Target sequence: MKIVIDTNVVFAALKSQRGASFKLISLLSSERFSIAISVPLVIEYEAILKRGRLSTAITEKDIADFIDFFCYIGDQQEIFFLWRPFLPDSGDDHILEVAVASNCDAIVTYNKRHFKNVEKFGIRVLDPKEFLIELGVIL
Starting binder sequence: QLTREERAAAAFAYFFFLLLYEEALEERREDGDGSDEEREEAREEAMEVAEELYEQAVRLLRRRRRRRA

The target was a putative toxin component of a bacterial toxin-antitoxin system, from the PIN family, whose toxins typically cut RNA. The binder was a 69-residue minibinder. All structures and binding effects described here are computed estimates that experiments would still have to confirm.

The site on the target combined a greasy surface with a charged border. Leu14, Phe22, Ile25, Ile58, Phe66, Phe69, Tyr72 and Ile73 supplied the nonpolar part. Around them lay acidic residues (Glu31, Asp62, Asp65, Asp68, Asp75) and the basic Arg18 and Lys61. Two binder helices covered this surface. In the starting design, Phe12, Phe15, Phe16 and Leu19 on helix 1 met the nonpolar patch, while Leu60, Leu61 and Arg64 on helix 2 reached Phe69, Tyr72, Ile73 and the loop near Glu31. Each design below was compared with the best one so far, called the reference; at the outset, that was the starting design.

L61N, applied to this binder, was predicted to yield a looser binder of the target. Leu61, on helix 2, had rested against the target's Phe69 and Tyr72. The model could not place the Asn61 design with confidence, so its contacts could not be compared. A likely reason is that asparagine put a polar group where a greasy side chain had met two aromatic rings. The reference kept Leu61.

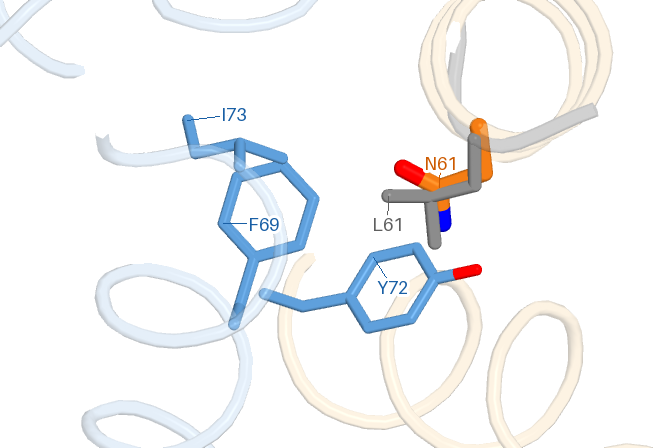
Close-up of L61N near target residues Phe69, Tyr72 and Ile73, with the old side chain in gray, the new one in orange and the target's residues in blue. The close-ups each come from a single predicted structure, whose polar contacts are dashed; the discussion ignores those that don't recur across predictions.

For the binder carrying F15W, on helix 1, the association with the target was predicted to be on par with the reference. Phe15 had touched the target's Leu14, Ile58 and Phe66. Trp15 kept the first two, lost Phe66 and reached Leu49 and Arg53. Elsewhere, the binder's Arg4 gained a salt bridge with Asp68, but Phe16 lost Phe66 and Leu19 lost Ile58. These exchanges may have roughly cancelled out. Phe15 stayed.

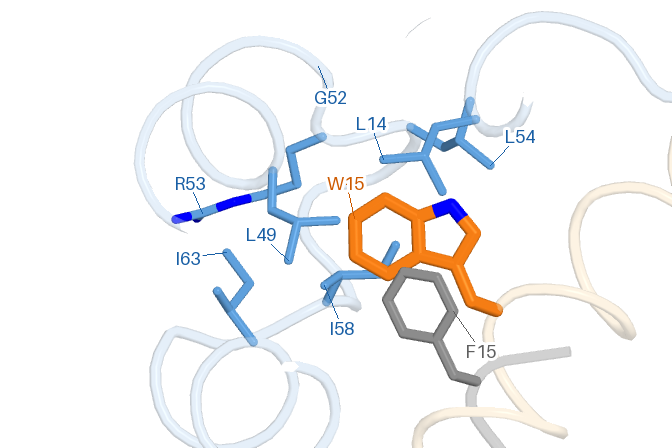
Close-up of F15W beside target residues including Leu14, Leu49, Arg53 and Ile58.

Carrying F15V, the binder was, in relation to the reference, predicted to be greatly improved in binding. Val15 still touched Leu14 and Phe66 but gave up Ile58. Around it, the binder's Glu5 now met Tyr72, and Ala8 met Asp68 and Phe69. The smaller side chain may have let helix 1 settle better against the target, although size alone doesn't explain why the larger tryptophan matched phenylalanine. Val15 was carried into the reference.

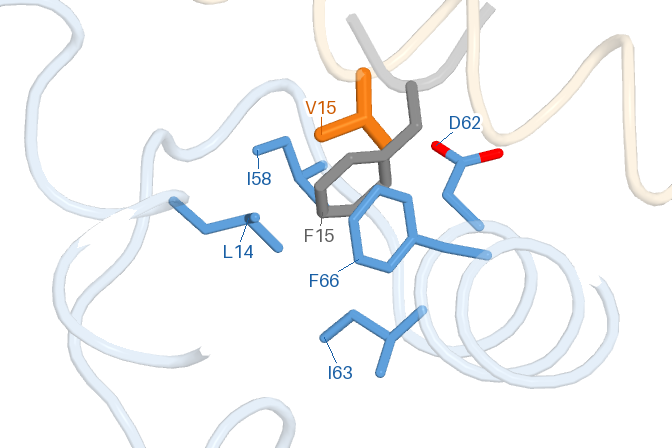
Close-up of F15V with target residues including Leu14, Ile58 and Phe66.

On the matter of E26M, predicted binding was essentially unaffected. Glu26, further along helix 1, had only grazed the target's Arg18, and Met26 made no lasting contact at all. With so little interaction there to begin with, the swap probably had little to disturb. Glu26 stayed.

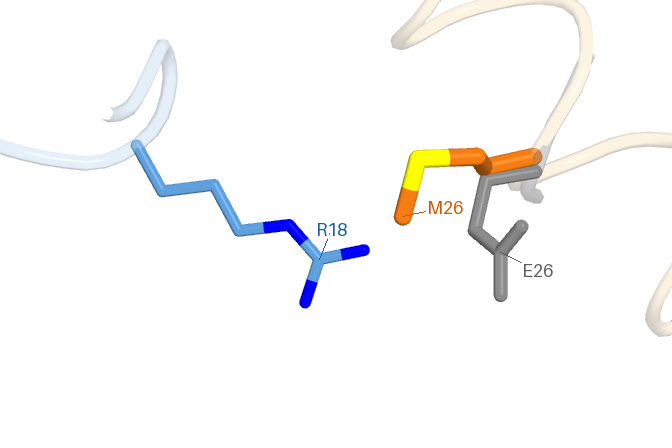
Close-up of E26M near target residue Arg18.

Predicted affinity of the binder for the target following A11E, with the reference as the comparison, decreased. Ala11 had sat against Asp65 on the target. Glu11 still touched that residue, but now brought one negative charge close to another, a probable source of repulsion. Ala8 also lost Asp68 and Phe69, and Glu5 lost Tyr72; new contacts from Val15 to Asp62 and Leu19 to Ile58 did not make up the difference. The reference kept Ala11.

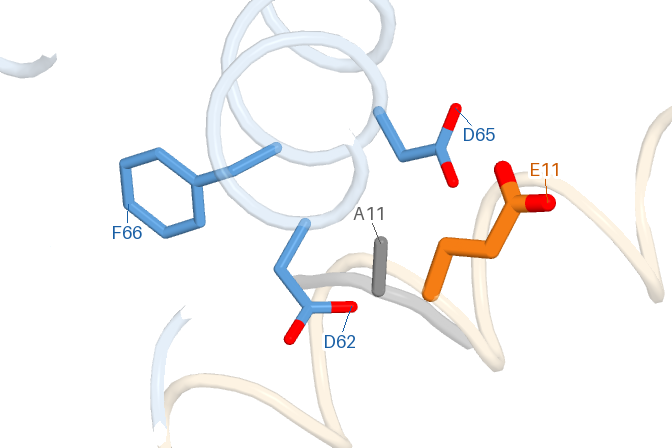
Close-up of A11E with target residues Asp62, Asp65 and Phe66.

L61I, applied to the reference, was predicted to yield a tighter binder of the target. Ile61 touched the same Phe69 and Tyr72 as Leu61 had. The two side chains are equally greasy and differ only in where they branch, so a better fit of shape is plausible. On helix 1, Ala11 now reached Phe66, and the side chain of Tyr14 formed a hydrogen bond to the backbone of Ala57. Ile61 joined Val15 in the reference.

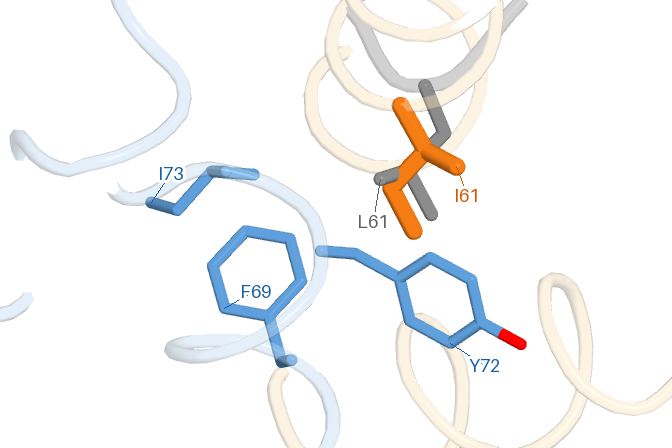
Close-up of L61I near target residues Phe69, Tyr72 and Ile73.

For the binder carrying L19P, the association with the target was predicted to be disfavored relative to the reference. Leu19, within helix 1, had touched the target's Leu14 and Phe22. Pro19 kept Phe22 but exchanged Leu14 for Gln17, while Glu23 lost both its hydrogen bond and its packing to Gln17. Proline tends to disrupt a helix when placed in its interior, which may have mattered here. Leu19 stayed.

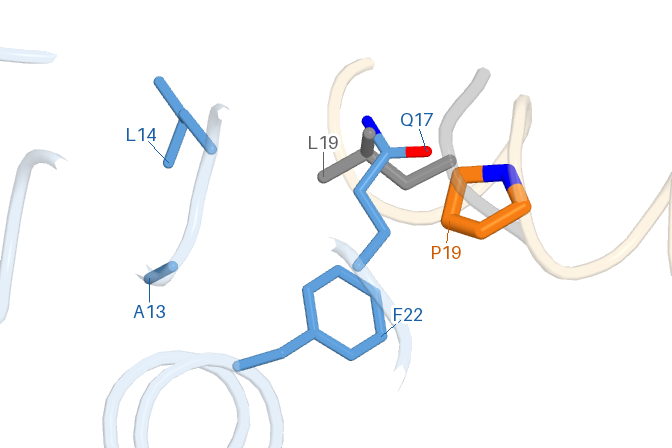
Close-up of L19P with target residues Ala13, Leu14, Gln17 and Phe22.

Carrying R63Y, the binder was, in relation to the reference, predicted to be unchanged in binding. Arg63, on helix 2, had formed a salt bridge with the target's Glu31; uncharged Tyr63 could not, and it found no steady contact of its own. Arg68 gained a hydrogen bond to the backbone of Tyr72, which may have offset part of the loss. Arg63 stayed.

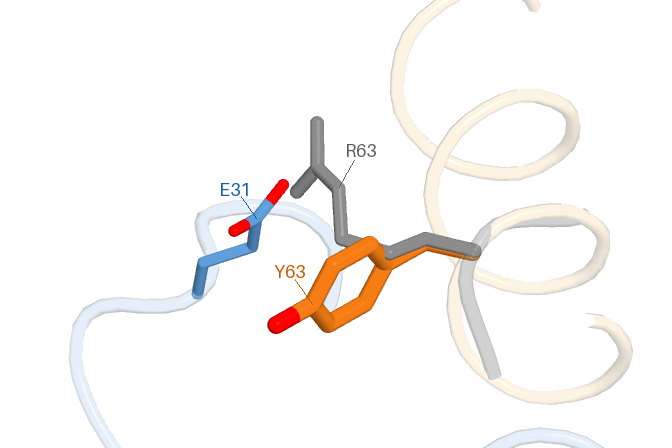
Close-up of R63Y near target residue Glu31.

On the matter of F12Y together with L60Y, predicted binding suffered badly. Tyr12, on helix 1, gained hydrogen bonds to the backbone of Ile25 and Ser26 and kept Leu28, Phe66 and Phe69. Tyr60, on helix 2, kept Ser29, Glu31 and Ile73 and added Leu28. Yet Ala11 lost Phe66, and the hydrogen bonds from Tyr14 to Ala57 and from Gln56 to Ser29 disappeared. The local contacts alone do not explain so large a drop, and the pair cannot show which swap was responsible. The reference kept Phe12 and Leu60.

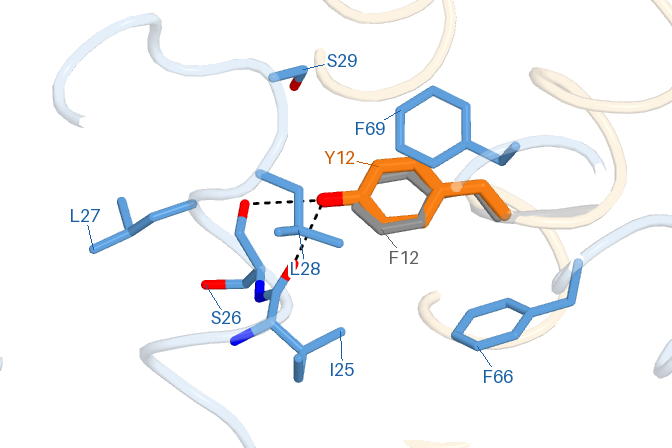
Close-up of F12Y among target residues including Ile25, Ser26, Leu28, Phe66 and Phe69.

Predicted affinity of the binder for the target following L60K, with the reference as the comparison, increased. Leu60 had packed against Ser29, Glu31 and Ile73. Lys60 kept all three, added Ser30, and formed hydrogen bonds to the backbone of Leu28, Ser30 and Phe33. A long, charged side chain suits this polar loop, where leucine could offer only packing. Lys60 was carried forward.

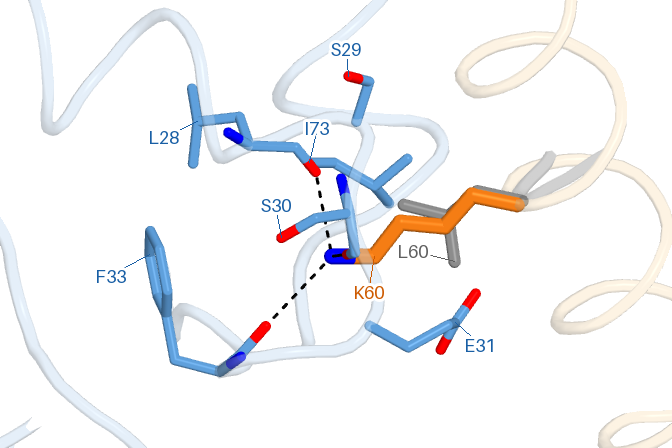
Close-up of L60K with target residues including Leu28, Ser29, Ser30, Glu31 and Phe33.

I61V, applied to the reference, was predicted to yield a binder of the target equivalent to it. Val61 held on to Phe69 but lost Tyr72, as might be expected of a shorter side chain. Elsewhere, Arg4 lost its salt bridge with Asp68, while Glu22 gained a hydrogen bond to Ser55 and Leu19 a contact with Ile58. Ile61 stayed.

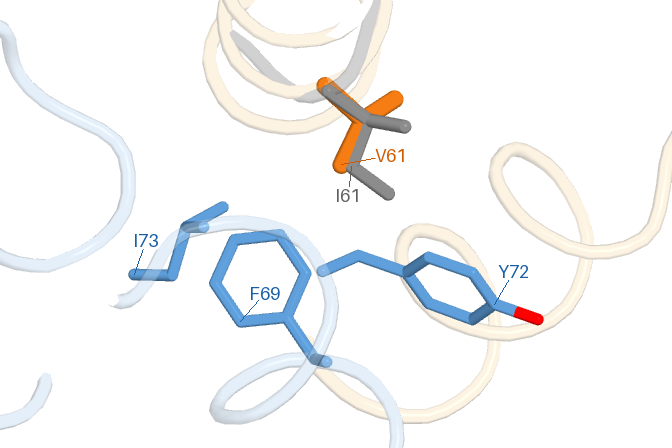
Close-up of I61V near target residues Phe69, Tyr72 and Ile73.

For the binder carrying E22Q and I61E, the association with the target was predicted to be strongly disfavored relative to the reference. Glu22 had barely met Gln17 and Ser55, whereas Ile61 had packed against Phe69 and Tyr72. No reliable placement emerged for the new design. A charge in that greasy contact is a plausible cause, but the swaps were not tested apart. Both original residues stayed.

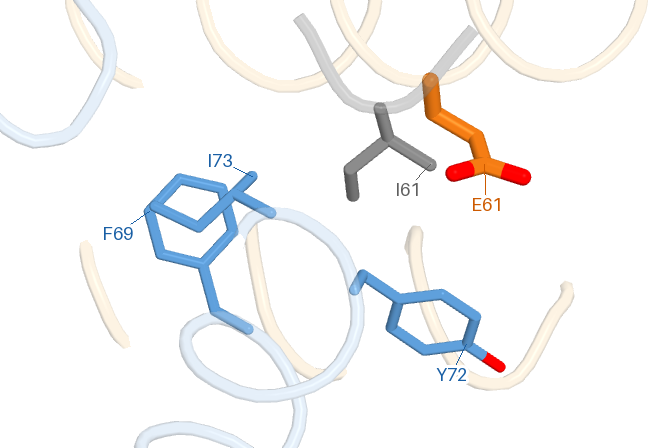
Close-up of I61E, laid onto the earlier design's pose, with target residues Phe69, Tyr72 and Ile73.

Carrying F16D, the binder was, in relation to the reference, predicted to be severely impaired in binding. Phe16, on helix 1, had filled a pocket lined by the target's Phe22, Ile25, Ser26 and Phe66. The model gave no trustworthy position for the Asp16 design. Replacing a large aromatic ring with a small, charged group probably cost the nonpolar contact this region favors. Phe16 stayed.

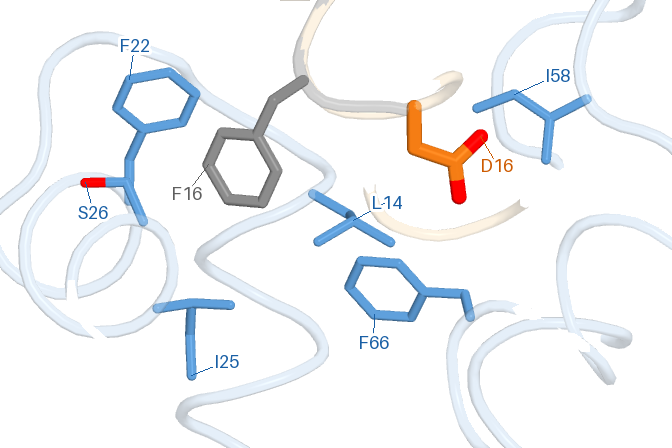
Close-up of F16D, laid onto the earlier design's pose, with target residues including Phe22, Ile25, Ser26 and Phe66.

On the matter of A11G, predicted binding was essentially unaffected. Ala11 had touched Asp65 and Phe66, and Gly11, with no side chain beyond hydrogen, only brushed them. Arg4 lost its contacts with Asp68 and Tyr72, while Val15 gained Asp62 and Leu19 gained Ile58. Ala11 stayed.

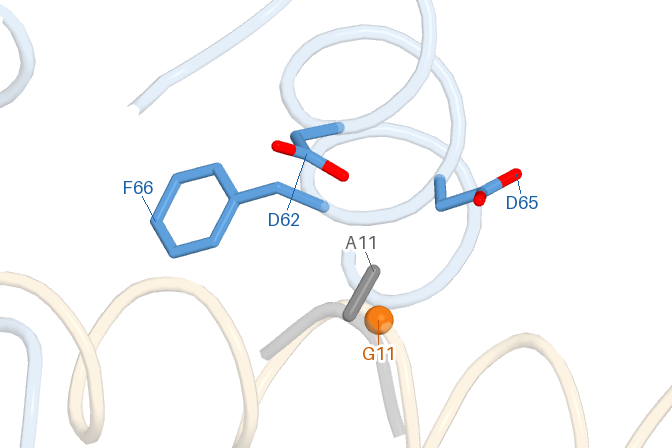
Close-up of A11G near target residues Asp62, Asp65 and Phe66.

Predicted affinity of the binder for the target following R4P and E23G, with the reference as the comparison, increased. Arg4, near the start of helix 1, had paired with Asp68 and packed on Tyr72; Pro4 only skimmed Tyr72. Gly23 likewise kept just a trace of Glu23's contact with Gln17. Glu22 gained a hydrogen bond to Ser55, but the contacts as a whole do not explain the gain, nor can it be assigned to either swap. Both were carried forward.

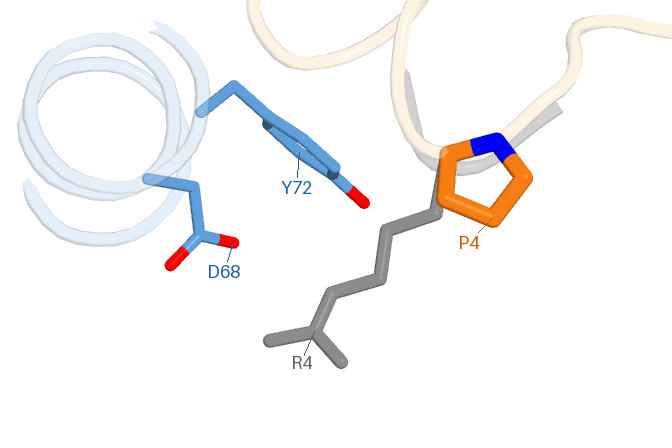
Close-up of R4P with target residues Asp68 and Tyr72.

L19P, applied to this updated reference, was predicted to yield a looser binder of the target. Leu19 had again met Leu14 and Phe22, and this time Pro19 held neither steadily. Glu22 also lost its hydrogen bond to Ser55, and Lys60 its packing on Ser30. Proline's poor fit within a helix remains a reasonable explanation. Leu19 stayed.

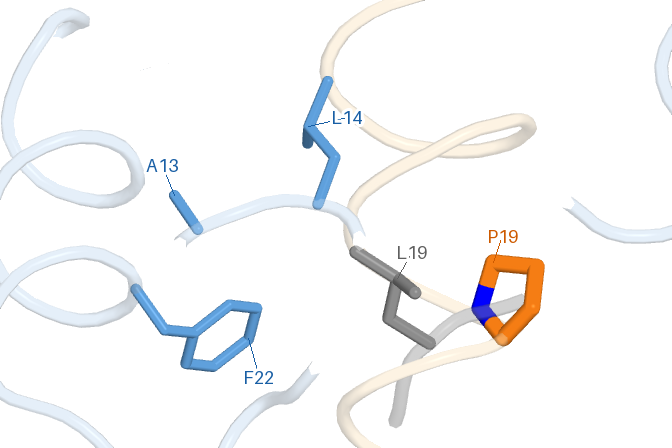
Close-up of L19P in the updated reference, with target residues Ala13, Leu14 and Phe22.

For the binder carrying E27D, the association with the target was predicted to be on par with the reference. Glu27, toward the end of helix 1, had formed a hydrogen bond to Gln17; the shorter Asp27 formed a salt bridge with Arg18 instead. One polar contact replaced another, and the negative charge was preserved. Glu27 stayed.

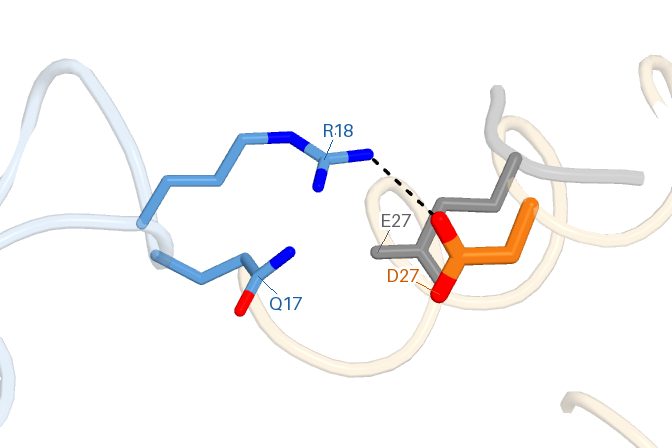
Close-up of E27D near target residues Gln17 and Arg18.

Carrying R64K, the binder was, in relation to the reference, predicted to be unchanged in binding. Arg64, on helix 2, had packed on Ile73, bonded to that residue's backbone and formed a salt bridge with Asp75. Lys64 lost the hydrogen bond but kept the other two contacts, consistent with its matching positive charge. Arg64 stayed.

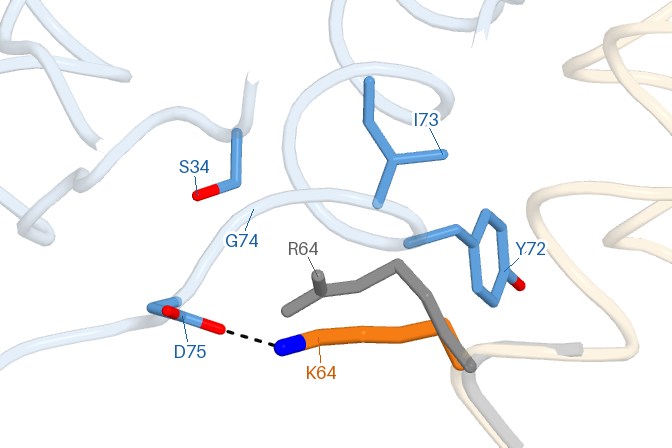
Close-up of R64K with target residues including Tyr72, Ile73 and Asp75.

The overall best design carried R4P, F15V, E23G, L60K and L61I, and was predicted to bind far better than the starting design.

Final binder sequence: QLTPEERAAAAFAYVFFLLLYEGALEERREDGDGSDEEREEAREEAMEVAEELYEQAVRKIRRRRRRRA

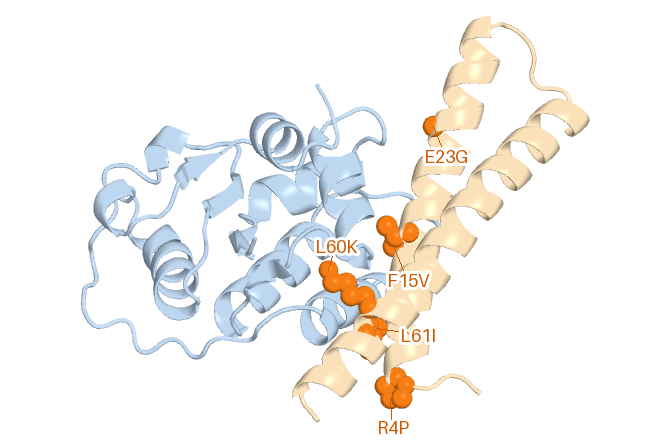
The whole final complex, with the target in pale blue, the binder in pale orange and the side chains that differ from the start as orange spheres.

For this target, the predictions favor a greasy core on two helices with polar contacts at its edge. On helix 1, position 16 wants a large nonpolar side chain such as phenylalanine, not aspartate. Position 15 favored valine over phenylalanine or tryptophan, and position 19 favored leucine over proline. Position 11 should stay small and uncharged beside Asp65: alanine and glycine served equally, while glutamate did not. Phe12 is best kept, though tyrosine was tried there only alongside L60Y.

On helix 2, position 61 wants a branched, nonpolar side chain against Phe69 and Tyr72. Isoleucine was favored over leucine, with valine on par; asparagine was worse, and glutamate failed in a paired test. Position 60 favored lysine, which can reach the loop's backbone. Positions 26, 27, 63 and 64 tolerated the swaps tried. Pro4 and Gly23 helped as a pair, for reasons still unclear. Above all, the predictions advise against putting polar or charged groups into the greasy center, or proline within helix 1 at position 19.